Designing an antibody Fv against the mRNA interferase RelE/StbE

The target is the mRNA interferase RelE/StbE from Bacillaceae, or possibly one domain of it: MTSNYRVIIEKKAEKFIKKQDVIRKKQIMKVIEQLQVDPYRVGNVKPVKGSDFETYRYRLGDFRLIYRIHNDELLILVLDIGPRGSIYK

The starting antibody Fv, numbered sequentially along each chain: VH: EVQLQQSGAELVKPGASVKLSCTASGFTFPGYDIHWVKQRPEQGLEWIGRINMYTGRTKYDPKFQGKATITADTSSNAAYLQLSSLTSEDTAVYFCARRPGGMAYWGQGTLVTVSS VL: DIVLTQSPASLAVSLGQRATISCRASESVTGKYFGTLHWYQQKPGQPPKLLIYRVSNLASGIPTRFSGSGSRTDFTLTINPVEADDVATYYCQQTLGGRSAFGGGTKLEIK

Modelled complex:
Amino acid sequence: MTSNYRVIIEKKAEKFIKKQDVIRKKQIMKVIEQLQVDPYRVGNVKPVKGSDFETYRYRLGDFRLIYRIHNDELLILVLDIGPRGSIYK
Amino acid sequence: EVQLQQSGAELVKPGASVKLSCTASGFTFPGYDIHWVKQRPEQGLEWIGRINMYTGRTKYDPKFQGKATITADTSSNAAYLQLSSLTSEDTAVYFCARRPGGMAYWGQGTLVTVSS
Amino acid sequence: DIVLTQSPASLAVSLGQRATISCRASESVTGKYFGTLHWYQQKPGQPPKLLIYRVSNLASGIPTRFSGSGSRTDFTLTINPVEADDVATYYCQQTLGGRSAFGGGTKLEIK
Repeated sequence: MTSNYRVIIEKKAEKFIKKQDVIRKKQIMKVIEQLQVDPYRVGNVKPVKGSDFETYRYRLGDFRLIYRIHNDELLILVLDIGPRGSIYK
Repeated sequence: EVQLQQSGAELVKPGASVKLSCTASGFTFPGYDIHWVKQRPEQGLEWIGRINMYTGRTKYDPKFQGKATITADTSSNAAYLQLSSLTSEDTAVYFCARRPGGMAYWGQGTLVTVSS
Repeated sequence: DIVLTQSPASLAVSLGQRATISCRASESVTGKYFGTLHWYQQKPGQPPKLLIYRVSNLASGIPTRFSGSGSRTDFTLTINPVEADDVATYYCQQTLGGRSAFGGGTKLEIK
């Protein structure tokens, strides 16, 4: 599987991931790997309203992962992750 | 390998419109952006705008608002630049370009000549 | 919007010497996650060719005699040593916020 995008995980998201058990960490990392291959062919995704950038919300069970695509940099920014309702942006 | 092939030269009259094409090949995902850049004879580069090939979302330099319209057709993997109400100031070579990092991939350019 | 001012507009340098080209932005172009300032070389009748991306990264196939540096508003392209093949016009470009602007260009000649 060829990764087309590099990823940067914001500290807030990184801290949340570190607190998760092994199964949840694997699930999160698998989503990130899928985004790195082709973020436009990943299911369970909705655009975030009101954003000037390509910002999306991925549904992972009761968690939400917020990320941004910078196509001119081939970069995925993972901005936030947490239980739904706790993710403001 | 990523390649950008542009449509051929245009000779047009003032007041007319023209639509230029840029067809991309050698990549497998539709989410990339295509940029358009203008270069008047013996002058510098001017960024016109860009389009996300997947979403159709555009951004323009304010200088080209109302002059340029960028569209895309994902089925043909092509982006288009339409220029309206042509004047002699629009005589230029128009490039399409794609990144990463900076603009690493450029089309060959399309000359538009607006003759009075 | 951000204006890029290149200096000098033209530059004549002896073979083997150093050429220094400046690009100044009207406001900071430092991105939170990545540099947003890039350099291009263009020869007559050709599209521009990427030299340096994100301030200081050498593009594929570009000789190490090209280098970029700078931060915030002040950026420099250095060619050292200058060779005959370097006769061209050089442009800086900023890409902060998904928009873009180019500098006015600097013509390099061999004296």

All structures and outcomes here are computed predictions, not laboratory measurements.

Trial 1. What happens with heavy Asn52Arg and light Phe34Met?

Result: Computed binding goes down sharply, and both edits are dropped. Heavy Asn52 normally hydrogen-bonds to target Tyr40 and Glu54, while light Phe34 rests against target His70, Glu73 and Leu75. The edited antibody cannot be placed reliably, and neither edit can be singled out.

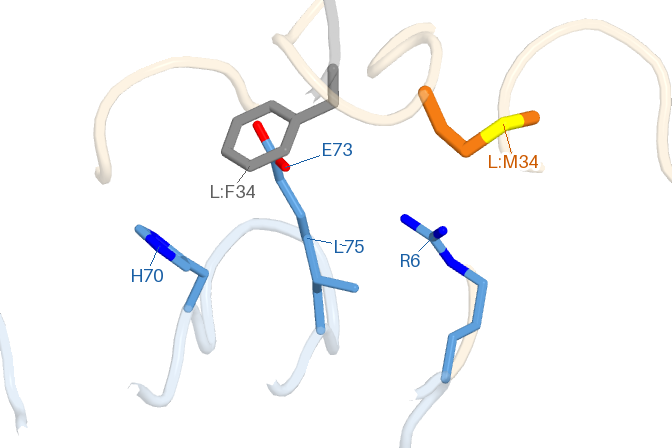
Light Phe34Met with target Arg6, His70, Glu73 and Leu75, showing the old side chain in gray, the new in orange and the target in blue. Each close-up shows one of several predicted models, with close polar atoms joined by dashes; a bond that most other predictions lack is treated as absent in the text.

Trial 2. What about heavy His35Lys with light Thr95Val?

Result: The modelled interface deteriorates, so the starting design stays. The histidine's hydrogen bond to target Asp72 becomes a salt bridge, and the valine meets Asp72 where threonine only grazed target Glu73. However, heavy Gly101 loses its backbone bond to Asp72 and light Tyr33 lets go of target Glu10, which may outweigh the gains.

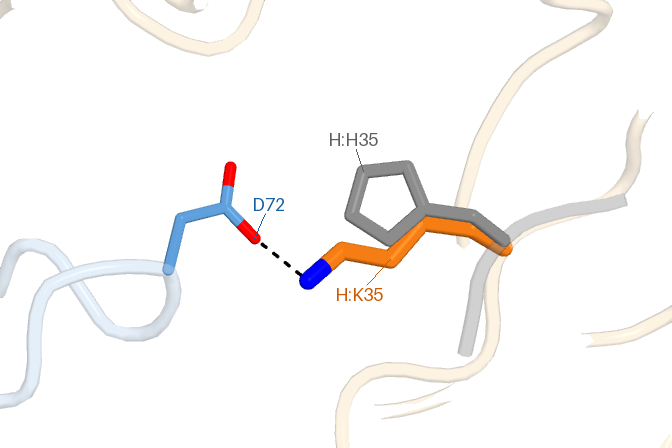
Heavy His35Lys with target Asp72.

Trial 3. How does heavy Gly101Arg fare?

Result: It is a poorer predicted binder and is discarded. The backbone bond to target Asp72 survives, but heavy His35 loses its own bond to that residue. A bulky side chain here may disturb the surrounding fit.

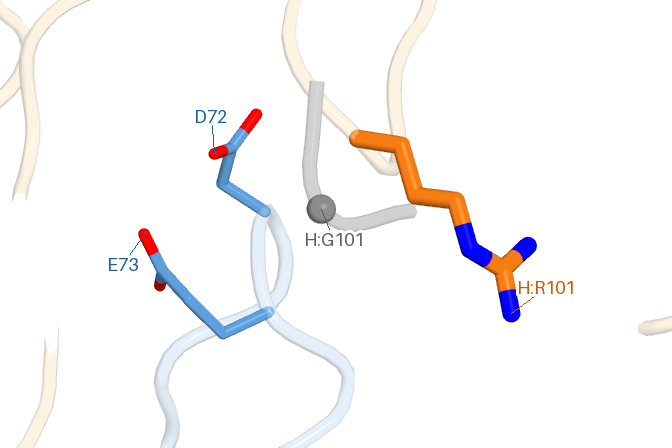
Heavy Gly101Arg with target Asp72 and Glu73.

Trial 4. What follows from heavy Tyr54Phe and heavy Pro100Asp?

Result: The pair is far inferior by the score and is rejected. No trustworthy complex emerges. Phenylalanine lacks the hydroxyl that probably bonds to target Tyr40's backbone, and aspartate puts a charge where proline touches hydrophobic target Leu74. Either could be responsible.

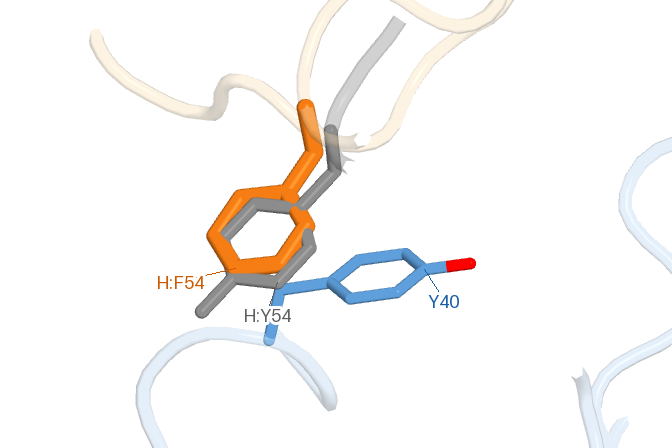
Heavy Tyr54Phe with target Tyr40.

Trial 5. What does heavy Arg99Thr do?

Result: Computed binding is essentially unchanged, and arginine stays. Like arginine, threonine touches and hydrogen-bonds to target Asp72. A new salt bridge from heavy Arg50 to Asp72 may offset the one lost between light Lys32 and target Glu10.

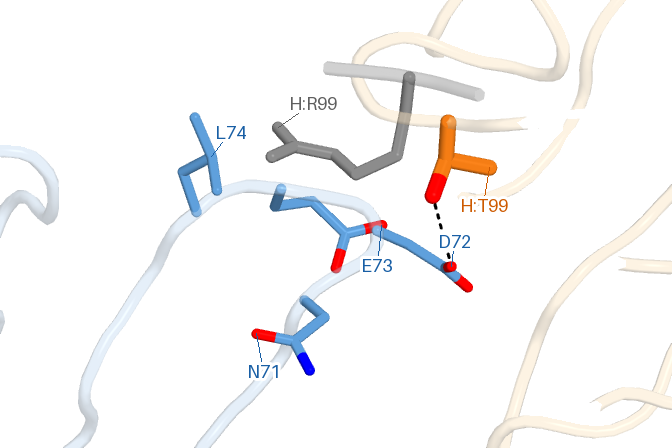
Heavy Arg99Thr with target Asn71, Asp72, Glu73 and Leu74.

Trial 6. How about heavy Gly31Tyr with light Tyr33Pro?

Result: The design is about level by the score, and neither edit is kept. Heavy Tyr31 trades glycine's backbone bond to target Asn71 for contacts with target Asp38 and Tyr40. Light Pro33 still touches target Ile8 and Leu77 but gives up Glu10. Gains and losses plausibly cancel.

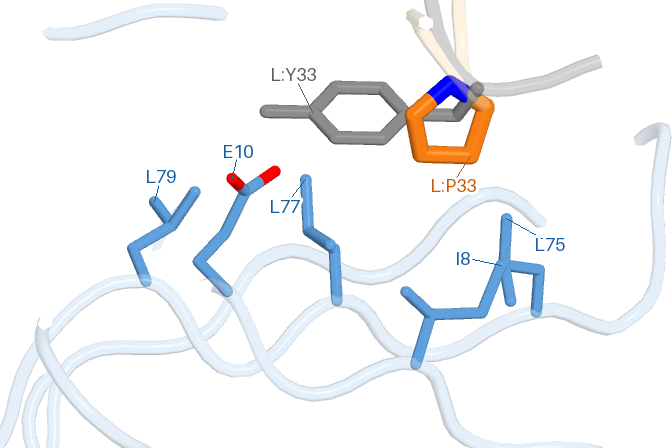
Light Tyr33Pro with target Ile8, Glu10, Leu75, Leu77 and Leu79.

Trial 7. What comes of heavy Tyr32Gln and heavy Asp33Lys?

Result: This is a much poorer predicted binder, and it is set aside. The original tyrosine only brushes target Asn71, while the aspartate sits near acidic target Glu54 and Asp72. Lysine looks complementary, but with no dependable placement, contacts cannot explain the drop.

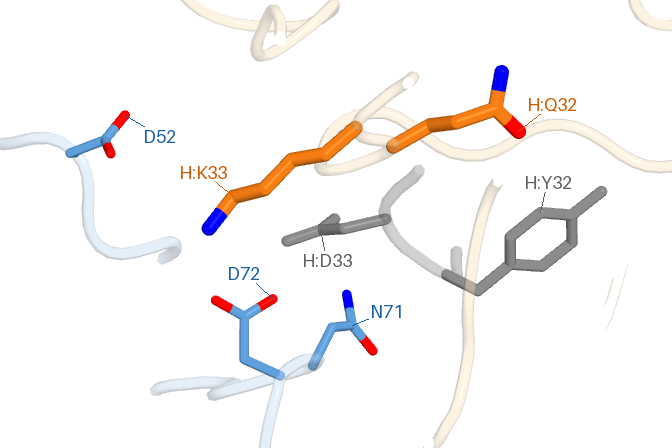
Heavy Asp33Lys and Tyr32Gln with target Asp52, Asn71 and Asp72.

Trial 8. What happens with heavy Tyr54Arg and light Arg54Leu?

Result: The variant is predicted to bind more weakly and is dropped. Heavy position 54 loses its hold on target Tyr40, and light Leu54 touches target Glu73 without the former salt bridge. The antibody shifts, suggesting that one or both original residues help position it.

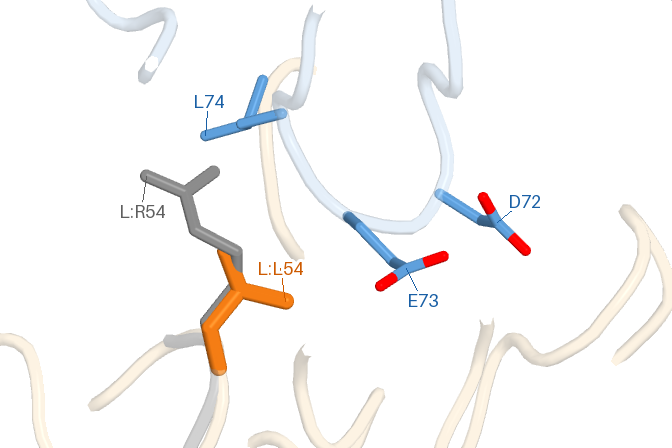
Light Arg54Leu with target Asp72, Glu73 and Leu74, the old binder overlaid on the new pose.

Trial 9. What does heavy Asn52Gly do?

Result: The modelled interface deteriorates greatly, so asparagine stays. Glycine has no side chain to reach target Tyr40 and Glu54, and no convincing binding arrangement remains. This lone edit suggests that the asparagine's hydrogen bonds matter, though added loop flexibility could contribute.

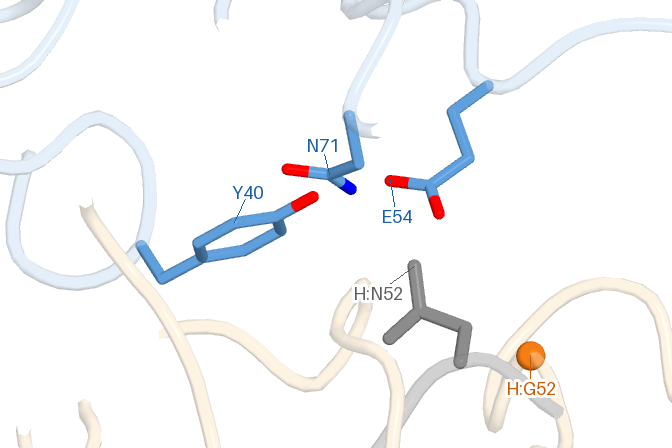
Heavy Asn52Gly with target Tyr40, Glu54 and Asn71.

Trial 10. How do heavy Asn52Thr and light Phe34Arg fare?

Result: Computed binding goes down steeply, and both are discarded. The complex is too uncertain to read. Threonine may lack asparagine's reach toward target Tyr40 and Glu54, and arginine may suit target Leu75 less than an aromatic ring does.

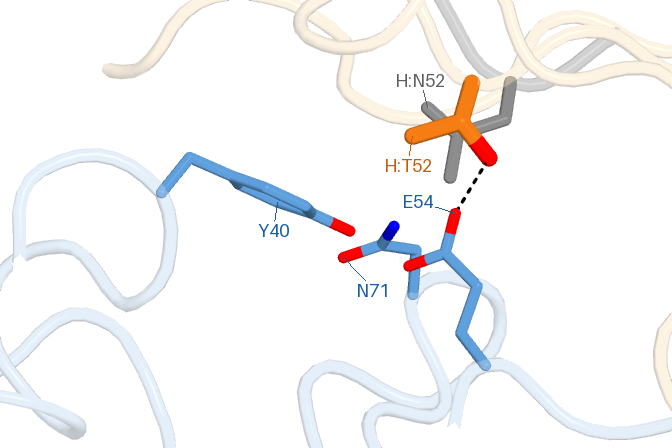
Heavy Asn52Thr with target Tyr40, Glu54 and Asn71.

Trial 11. What about heavy Asp33Asn with light Gly97Asn?

Result: The modelled interface improves, making this the best design so far. Heavy Asn33 removes a negative charge beside target Glu54 and Asp72 and hydrogen-bonds to the latter. Next door, heavy Tyr32 gains contacts with target Asp38 and Tyr40. Light Gly97 skims target Phe53, and its replacement has no lasting contact. Relieved repulsion is the likelier explanation, though the edits are not tested apart.

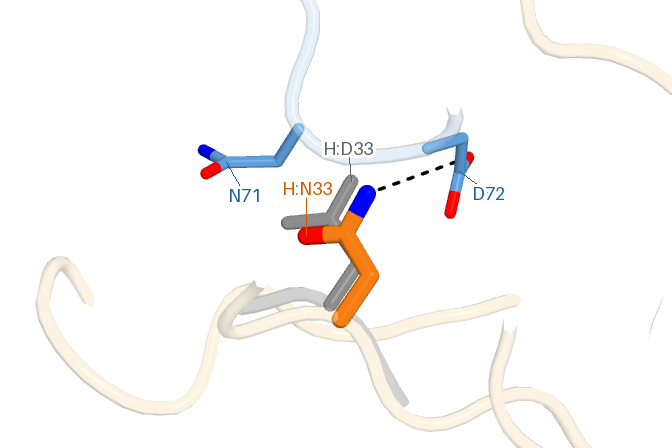
Heavy Asp33Asn with target Asn71 and Asp72.

Trial 12. What does heavy Pro100Val do?

Result: The design is predicted to bind more tightly, and the edit is carried forward. Both residues lie against target Leu74, so the contacts do not explain the gain. Valine may fit the leucine more closely or relax the loop.

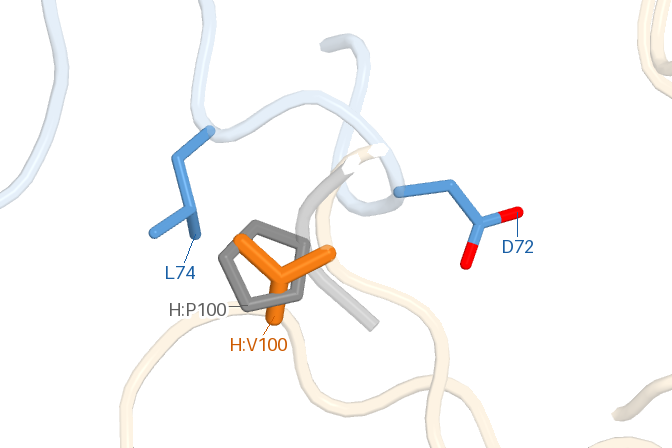
Heavy Pro100Val with target Asp72 and Leu74.

Trial 13. What follows from heavy Asn52His and heavy Thr55Phe?

Result: The pair is inferior by the score to the best design so far and is rejected. Histidine keeps the hydrogen bond to target Tyr40 but not to Glu54, while phenylalanine touches Tyr40 as threonine does. Heavy Tyr54 loses its bond to Tyr40's backbone, perhaps through crowding.

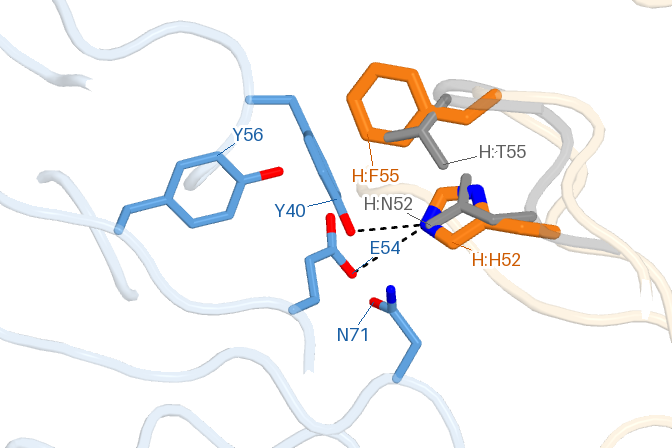
Heavy Asn52His and Thr55Phe with target Tyr40, Glu54, Tyr56 and Asn71.

Trial 14. How about heavy Tyr32Ile with heavy Asn52Asp?

Result: Computed binding goes down, and neither edit is kept. Isoleucine gives up the tyrosine's contacts with target Asp38 and Tyr40. Aspartate bonds to target Asn71 instead of Tyr40 and Glu54, and its charge probably repels that glutamate.

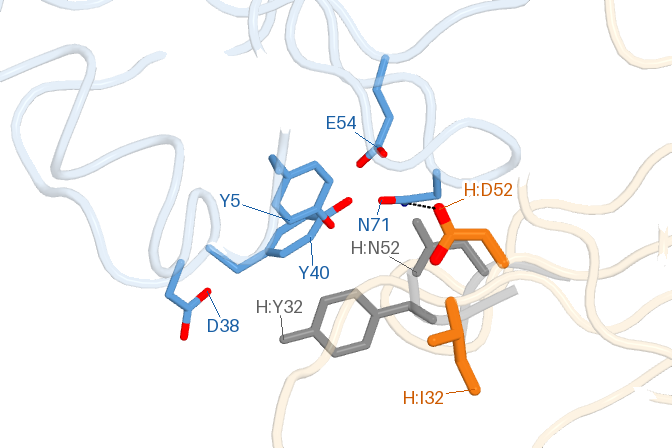
Heavy Asn52Asp and Tyr32Ile with target Tyr5, Asp38, Tyr40, Glu54 and Asn71.

Trial 15. What comes of heavy Met103Ile and light Phe34Tyr?

Result: This is a better predicted binder, and both edits are kept. Light Tyr34 preserves the ring's contacts with target Glu73 and Leu75, adding packing and a hydrogen bond to target His70. Heavy position 103 has no persistent target contact before or after, but an indirect contribution is possible. The gain comes despite heavy Arg99 losing contact with target Asp72.

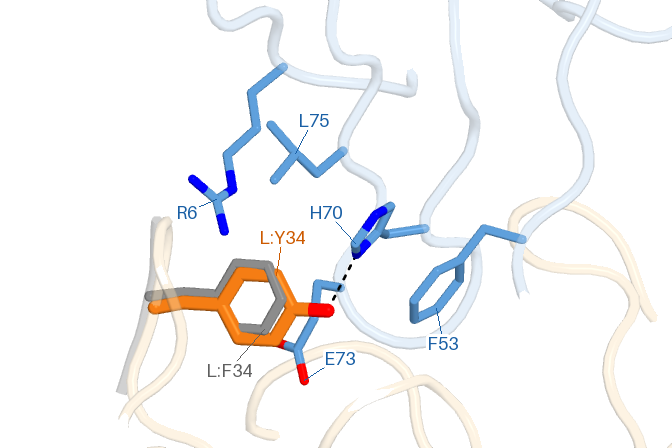
Light Phe34Tyr with target Arg6, Phe53, His70, Glu73 and Leu75.

The best design overall combines heavy Asp33Asn, Pro100Val and Met103Ile with light Phe34Tyr and Gly97Asn. It is far superior to the start by the score, and its interface is predicted with confidence.

Its sequence is: VH: EVQLQQSGAELVKPGASVKLSCTASGFTFPGYNIHWVKQRPEQGLEWIGRINMYTGRTKYDPKFQGKATITADTSSNAAYLQLSSLTSEDTAVYFCARRVGGIAYWGQGTLVTVSS VL: DIVLTQSPASLAVSLGQRATISCRASESVTGKYYGTLHWYQQKPGQPPKLLIYRVSNLASGIPTRFSGSGSRTDFTLTINPVEADDVATYYCQQTLNGRSAFGGGTKLEIK

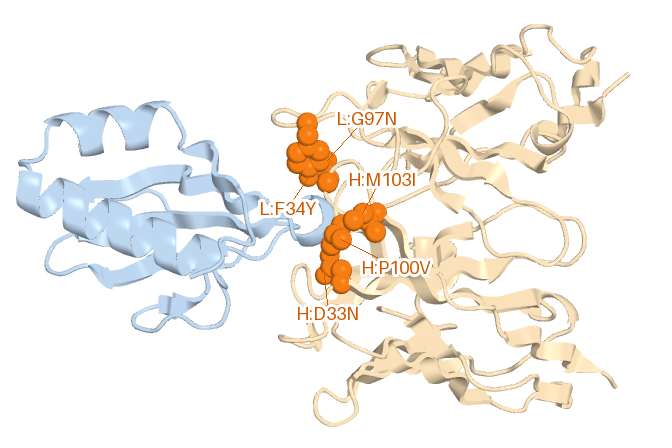
The final complex, with the target in pale blue, the binder in pale orange and side chains that differ from the start as orange spheres.

What does this target want? Around its acidic Glu54 and Asp72, the predictions favor neutral hydrogen-bonding side chains: heavy Asn33, His35 and especially Asn52, where every variant with a replacement fares worse. They also favor a small residue at heavy Gly101, whose backbone bonds to Asp72, and hydrophobic heavy Val100 against target Leu74.

Tyrosines suit the places where packing and hydrogen bonding meet: heavy Tyr32 and Tyr54 around target Tyr40, and light Tyr34 beside target His70. Basic residues supply salt bridges, including light Arg54 to target Glu73 and heavy Lys59 to target Asp52. Heavy positions 31 and 99 and light position 33 appear more tolerant of change.

The predictions argue against acidic side chains at heavy 33, 52 and 100, and against adding positive charge simply because the target surface is acidic. Every trial introducing lysine or arginine lowers computed binding, although most of this evidence comes from paired edits.